Researcher: The target is the RRM domain of human heterogeneous nuclear ribonucleoprotein H2: FVVKVRGLPWSCSADEVMRFFSDCKIQNGTSGIRFIYTREGRPSGEAFVELESEEEVKLALKKDRETMGHRYVEVFKSNS

The starting antibody Fv, numbered sequentially along each chain, is: VH: EVQLVESGGGLVQPGRSLRLSCTASGFTLSDAVMDWVRQAPGKGLEWVAEIDDRDDGIHTEYAESVKGRFTISRDDSKSIVYLQMNSLRTEDTALYYCTRIDFKPNPLGTDVFMGVWGKGTTVTVSS VL: DIQMTQSPSSVSASVGDRVTITCRASQSVGSNVNWYQQKPGKAPKLLIYKASNLQSGVPSRFSGSGSGTDFTLTISSLQPEDFASYFCQQIYADPLTFGGGTKVEME

The two are predicted to dock like this:
């Protein structure tokens, strides 16, 4: 059960993603967060977040367009 | 050797235009995120603009104080970053630095900083 | 925009003194603060990244701490080459912003 997150700051840490999804149960904690990198090896501002269930996916999708700091973050369902 | 060398500064009247160049060497410019930062005489540092070649195209960002007047661009074949400055104002008077954003992986994400700076080029906007 | 409020704006100090510079963000930036040193007539140079990590080649007398909104740069025993200006920077969100700077001067 996976969501894709977009609009993250380049310097965003897994702990900050955990805090953004604090109402959701992320599979294996910070290990359930996989940052997406360009072919040059730098962060793209996106991540996959693995959740424990479909119910947790529904909770995570409610975070779509919420702010992290002062920027809006987009959350999509993914079948990665 | 990684180097950034700015050029194109000078004395101009308000309302005129000037184009700054930043010549990059020692790295592949198309892989890099490049910024302009300025420093008014006796003042602190102010971020001006950023250019990034992402998978979905070229992205640029600007400080509110220069938006609509300044344009950042790049010519990867010449390894040059440009800052086109239109409708110049006296408050644009500064030493302009070209800088490269560096990325350092860590276990929980990526550390980001301005790791490479040029020597700067001076722009003076005065009647 | 995230404002970075840096203090003091200047400090007079002697070689061997402990110097502390603070930086406050107008909203949380996590640990996404860098510190730069600028000597007269020179470009800024990175000292500290991610609030507390020393850049390669930076002497261990420099240290950084903080998270959230409050950050500190400390020089444990000031050396002659440390008389310079220091700037904090948040790298969390556009527009990237710097503190106003702190000039460390010889007393």
């Amino acid at each position: 059960f996976v969501v894709k997150v977009r609009g993250l700051p380049w310097s965003c840490s897994a702990d900050e993603v955990m805090r953004f999804f604090s109402d959701c149960k992320i599979q294996n904690g910070t290990s359930g967060i996989r940052f997406i990198y360009t072919r040059e090896g730098r962060p793209s501002g996106e991540a996959f977040v693995e959740l424990e269930s479909e119910e947790e996916v529904k909770l995570a999708l409610k975070k779509d367009r919420e702010t992290m700091g002062h920027r809006y973050v987009e959350v999509f369902k993914s079948n990665s | 050797e990684v180097q950034l060398v700015e050029s194109g500064g000078g004395l101009v009247q308000p309302g005129r235009s000037l184009r700054l160049s930043c010549t990059a060497s020692g790295f592949t410019l198309s892989d890099a995120v490049m910024d302009w930062v300025r420093q008014a005489p006796g003042k602190g540092l102010e971020w001006v603009a950023e250019i990034d070649d992402r998978d979905d195209g070229i992205h640029t960002e600007y400080a509110e104080s220069v938006k609509g007047r300044f344009t950042i661009s790049r010519d990867d074949s010449k390894s040059i970053v440009y800052l086109q400055m239109n409708s110049l104002r006296t408050e644009d008077t500064a030493l302009y630095y070209c800088t490269r954003i560096d990325f350092k992986p860590n276990p929980l994400g990526t550390d980001v900083f301005m790791g490479v700076w040029g020597k700067g080029t001076t722009v003076t906007v005065s009647s | 925009d995230i404002q970075m409020t840096q203090s003091p704006s200047s400090v007079s100090a002697s070689v061997g003194d402990r110097v502390t510079i603070t930086c406050r963000a107008s909203q949380s930036v996590g640990s996404n603060v860098n510190w730069y040193q600028q000597k007269p007539g020179k470009a800024p140079k990175l000292l500290i990244y991610k609030a507390s990590n020393l850049q390669s080649g930076v002497p261990s007398r420099f240290s950084g701490s903080g998270s959230g909104t409050d950050f500190t740069l400390t020089i444990s025993s000031l050396q002659p080459e440390d008389f310079a200006s220091y700037f904090c920077q948040q790298i969390y969100a556009d527009p990237l912003t710097f503190g106003g700077g702190t000039k460390v001067e010889m007393e």

Modeller: Every structure and outcome here is a computed prediction, not a laboratory measurement.

Researcher: Does VH p.Phe103Asp with VH p.Leu108Asp strengthen the binder's hold on the target?

Modeller: No, predicted binding gets much weaker. VH Phe103 lies against target Trp10, Arg42 and Pro43, while VH Leu108 touches target Ala14 and shares a backbone hydrogen bond with it. The candidate cannot be placed reliably. Charge probably suits these hydrophobic contacts poorly, though neither mutation is isolated.

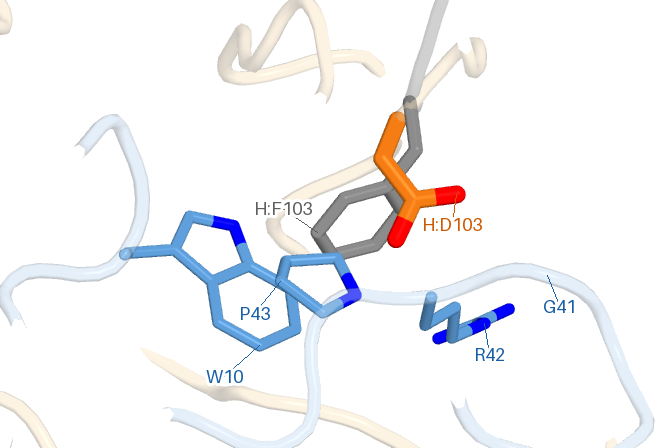
VH p.Phe103Asp, with the old side chain gray, the new one orange, and target Trp10, Gly41, Arg42 and Pro43 blue. Dashes in these pictures mark polar contacts in a single prediction; only those that persist from model to model count as bonds in the text.

Researcher: Does the VL p.Leu96Tyr candidate bind more tightly or more loosely than the parent sequence?

Modeller: More tightly, as modelled, so it becomes the parent sequence. The leucine in CDR-L3 has no consistent target contact, and tyrosine just grazes target Trp10. The larger ring may help enclose that tryptophan, but so faint a contact explains little.

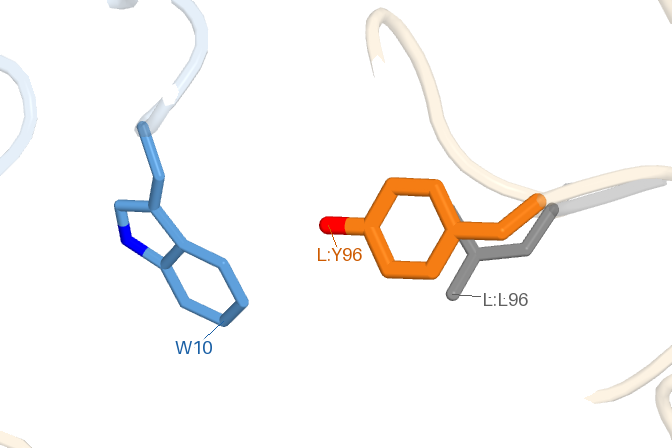
VL p.Leu96Tyr beside target Trp10.

Researcher: Is VH p.Leu108His a stronger or weaker binder than this new parent?

Modeller: Much weaker in the prediction, so leucine stays. Histidine keeps the CDR-H3 backbone hydrogen bond to target Ala14 but loses the packing against it, suggesting that alanine's methyl group prefers a nonpolar partner. Elsewhere, the VH Asp31 backbone loses a hydrogen bond to target Arg42.

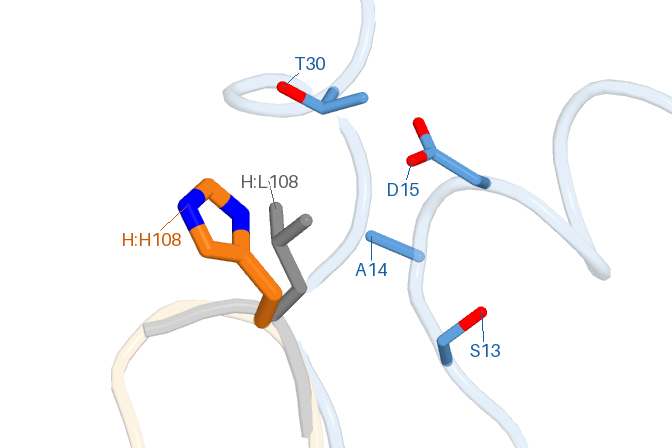
VH p.Leu108His with target Ser13, Ala14, Asp15 and Thr30.

Researcher: Do VL p.Asn32Asp and VL p.Tyr96Phe together weaken or strengthen the association?

Modeller: They are predicted to weaken it greatly, and both are dropped. VL Asn32 in CDR-L1 hydrogen-bonds to target Ser11 and Glu16. Aspartate keeps the first bond but puts a negative charge beside the glutamate, a plausible source of repulsion. VL Phe96 rests against target Trp10, and VL Tyr92 gains hydrogen bonds to the target backbone, but the links from VL Ile91 to target Ser11 and VL Asp94 to target Arg71 disappear. Neither mutation can be blamed alone.

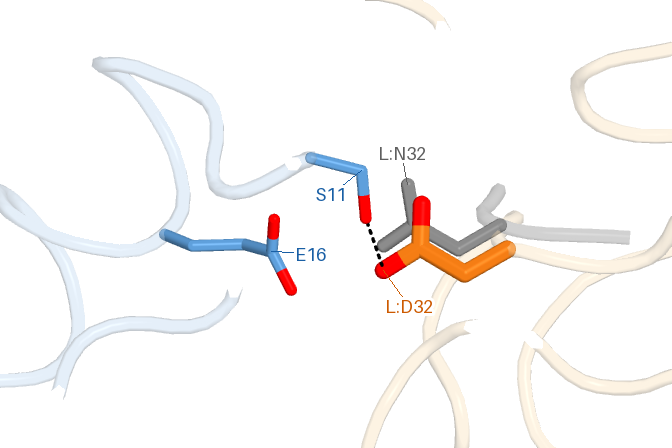
VL p.Asn32Asp with target Ser11 and Glu16.

Researcher: Does VL p.Ile91Val strengthen the hold?

Modeller: No, computed binding gets far weaker, and the parent stands. The CDR-L3 backbone still hydrogen-bonds to target Ser11, while neighbouring VL Tyr92 leaves target Pro9 and gains contacts with target Glu16 and Gly69. Isoleucine may support the loop's shape, but the contacts do not explain so large a loss.

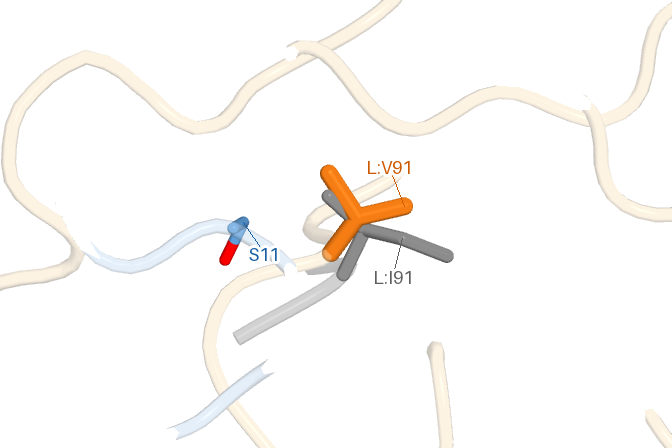
VL p.Ile91Val beside target Ser11.

Researcher: Does VL p.Asp94Thr bind more tightly or more loosely?

Modeller: Far more loosely, by prediction, so aspartate remains. VL Asp94 forms a salt bridge with target Arg71, and its backbone hydrogen-bonds to target His70. Neutral threonine cannot replace that charge pairing, which may be why no dependable binding arrangement emerges.

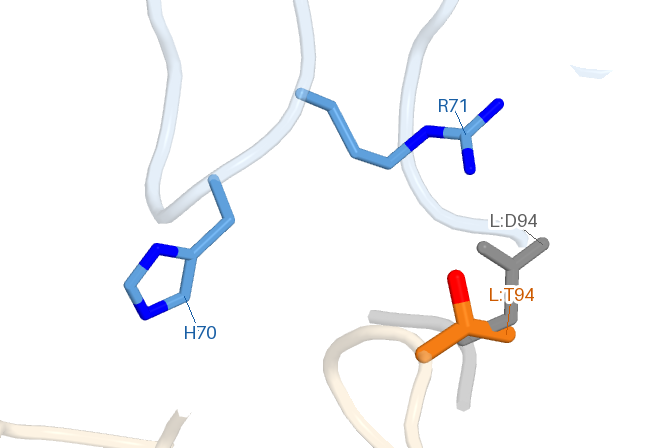
VL p.Asp94Thr with target His70 and Arg71.

Researcher: Is VH p.Gly109Met stronger or weaker than the parent sequence?

Modeller: Much weaker as modelled, so glycine is kept. This CDR-H3 glycine brushes target Cys12, Phe35 and Tyr37, and with methionine the binder's placement becomes uncertain. There may be no room for a side chain, or the loop may need glycine's flexibility.

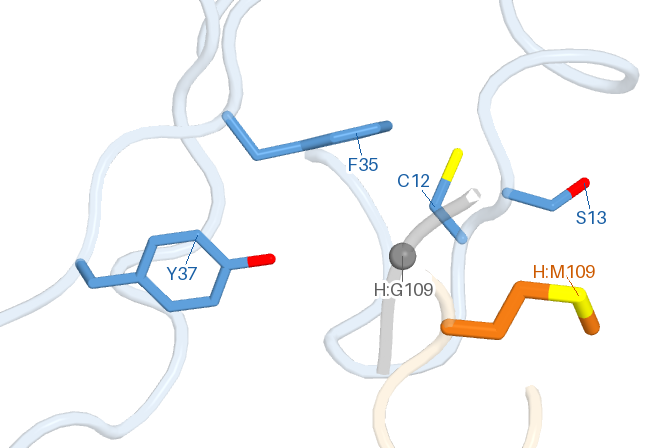
VH p.Gly109Met with target Cys12, Ser13, Phe35 and Tyr37.

Researcher: Does VH p.Leu108Gly with VL p.Asn32Thr weaken or strengthen the association?

Modeller: It sharply weakens the predicted association, and neither mutation is retained. The modelled complex is too uncertain to show new contacts. Glycine removes the side chain that meets target Ala14, and threonine may be too short to bridge target Ser11 and Glu16. Either or both could matter.

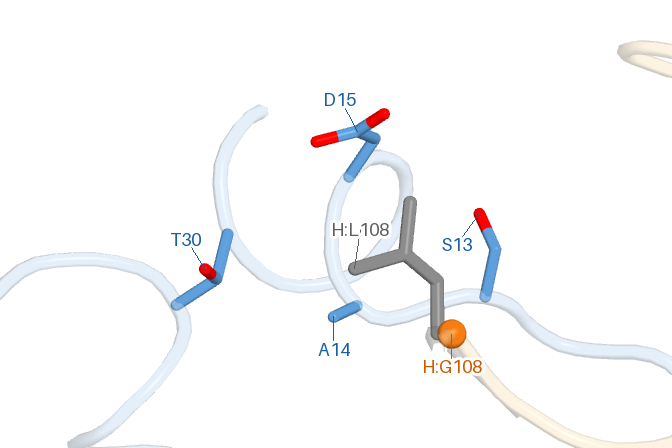
VH p.Leu108Gly with target Ser13, Ala14, Asp15 and Thr30.

Researcher: Does VH p.Val33Glu strengthen the binder's grip?

Modeller: No, binding is expected to get much weaker, so valine stays. This CDR-H1 valine sits against target Trp10, and the glutamate candidate finds no convincing fit. Burying a carboxylate against that ring is probably costly.

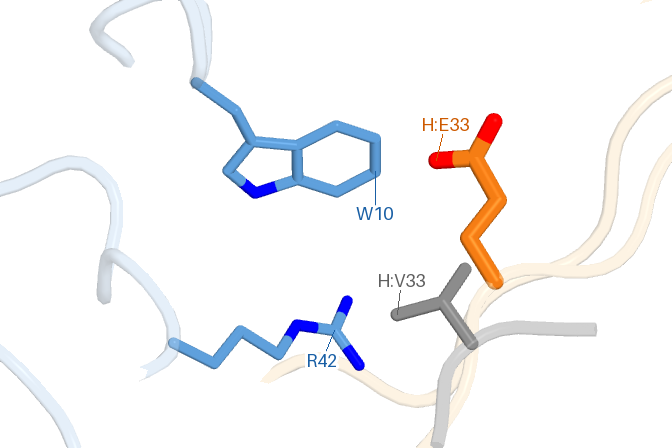
VH p.Val33Glu with target Trp10 and Arg42.

Researcher: Does VL p.Val29Lys bind more tightly or more loosely?

Modeller: More loosely in the prediction, leaving the parent unchanged. The CDR-L1 valine only skims target Glu16, and lysine makes no lasting target contact despite its complementary charge. Among other shifts, VL Asn32 loses its hydrogen bond to that glutamate, and VH Asp52 its salt bridge with target Arg42. Valine may therefore matter mainly for positioning its loop.

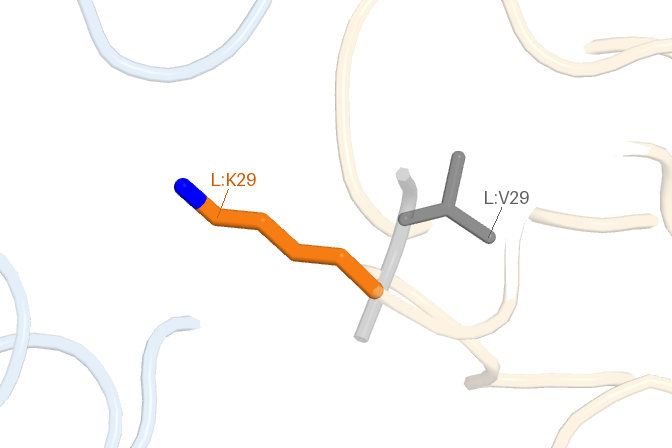
VL p.Val29Lys, with no target residue near enough to draw.

Researcher: Is VL p.Ile91Asn a stronger or weaker binder?

Modeller: Weaker, as computed, so it is set aside. The backbone hydrogen bond to target Ser11 survives, and VL Tyr92 gains packing against target Glu16, neither of which explains the decline. As with valine, isoleucine's particular nonpolar bulk may be what is missing.

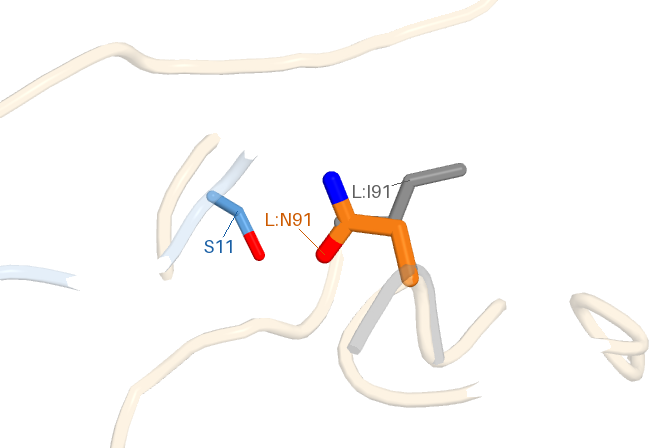
VL p.Ile91Asn beside target Ser11.

Researcher: Does VL p.Tyr92Phe weaken or strengthen the association?

Modeller: It strengthens the modelled association and joins the parent sequence. Both rings lie against target Pro9, Met68 and Gly69, so the contacts show no clear cause. This largely nonpolar patch may simply favor a ring without a hydroxyl.

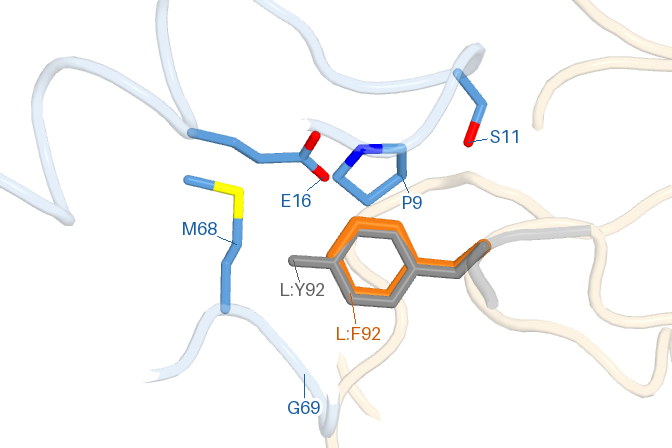
VL p.Tyr92Phe with target Pro9, Ser11, Glu16, Met68 and Gly69.

Researcher: Do VH p.Asp31Ser and VH p.Asp52Trp strengthen the hold?

Modeller: Yes, predicted binding strengthens, and both are carried forward. In CDR-H1, VH Asp31 sits near target Glu40, like charge against like, whereas serine hydrogen-bonds to it. In CDR-H2, VH Asp52 touches target Trp10 and forms a salt bridge with target Arg42. Tryptophan packs against both, and VH Asp53 takes over the salt bridge. The VL Asp94 backbone loses its bond to target His70. Reduced repulsion and broader packing may both help, but their shares cannot be separated.

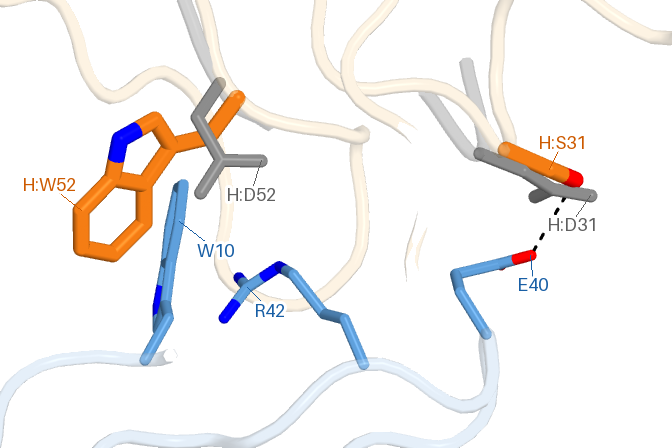
VH p.Asp31Ser and VH p.Asp52Trp with target Trp10, Glu40 and Arg42.

Researcher: With VH p.Asp53Gly and VH p.Phe103Leu, is binding tighter or looser than for that parent?

Modeller: Much looser, by prediction, so both are discarded. Glycine gives up the aspartate's packing against target Glu40 and Arg42, along with the salt bridge. Leucine still meets phenylalanine's target partners, Trp10, Arg42 and Pro43. Other losses include the hydrogen bond from VH Ser31 to target Glu40. The missing charge pair is a plausible cause, but losing the aromatic ring could also matter.

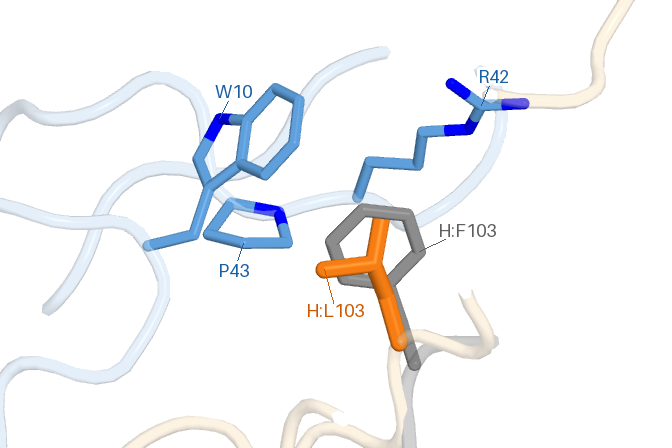
VH p.Phe103Leu with target Trp10, Arg42 and Pro43.

Researcher: Is VL p.Asn32Gln stronger or weaker than the parent sequence?

Modeller: Weaker as predicted, so asparagine stays. Glutamine still touches target Ser11 and hydrogen-bonds to its backbone, but the bond to target Glu16 goes. VL Lys50 also loses its bond to target Ser11, and VL Phe92 its contact with target Pro9. The extra methylene seems to upset a closely spaced network.

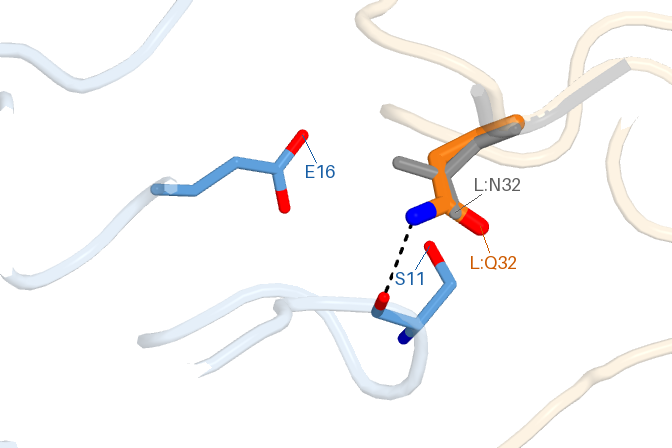
VL p.Asn32Gln with target Ser11 and Glu16.

Researcher: Which design is best overall?

Modeller: The one carrying VH p.Asp31Ser, VH p.Asp52Trp, VL p.Tyr92Phe and VL p.Leu96Tyr. It is predicted to bind far better than the start, with moderate confidence in its interface: VH: EVQLVESGGGLVQPGRSLRLSCTASGFTLSSAVMDWVRQAPGKGLEWVAEIWDRDDGIHTEYAESVKGRFTISRDDSKSIVYLQMNSLRTEDTALYYCTRIDFKPNPLGTDVFMGVWGKGTTVTVSS VL: DIQMTQSPSSVSASVGDRVTITCRASQSVGSNVNWYQQKPGKAPKLLIYKASNLQSGVPSRFSGSGSGTDFTLTISSLQPEDFASYFCQQIFADPYTFGGGTKVEME

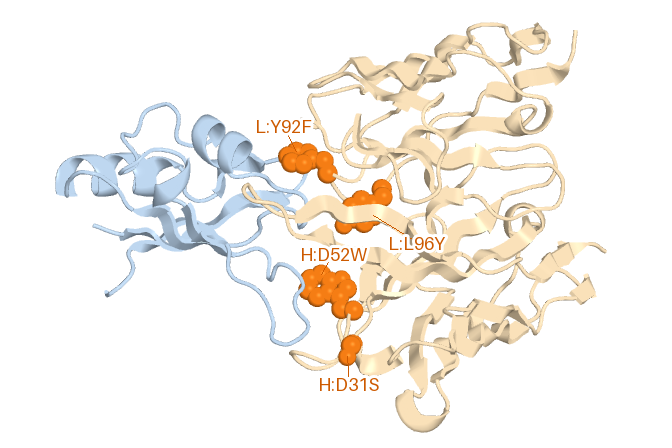
The final complex, with the target pale blue, the binder pale orange and the side chains that differ from the start as orange spheres.

Researcher: What does this target want from a binder?

Modeller: The predictions favor nonpolar and aromatic side chains around target Trp10, Arg42 and Pro43, supplied by VH Val33, VH Trp52 and VH Phe103, with VL Tyr96 at the edge. They also favor VH Leu108 against target Ala14, and VL Phe92 on the target's Pro9 and Met68 patch.

The preferred polar partners are acids opposite the arginines, VH Asp53 for target Arg42 and VL Asp94 for target Arg71, and neutral hydrogen bonders opposite the glutamates, VH Ser31 for target Glu40 and VL Asn32 for target Glu16 and nearby Ser11. Support for VH positions 31, 52, 53 and 103 comes only from paired mutations.

The predictions argue against putting charge into hydrophobic contacts, adding bulk at VH Gly109 or lengthening VL Asn32. They also favor leaving VL Ile91 and VL Val29 alone, even though those side chains make little direct contact with the target.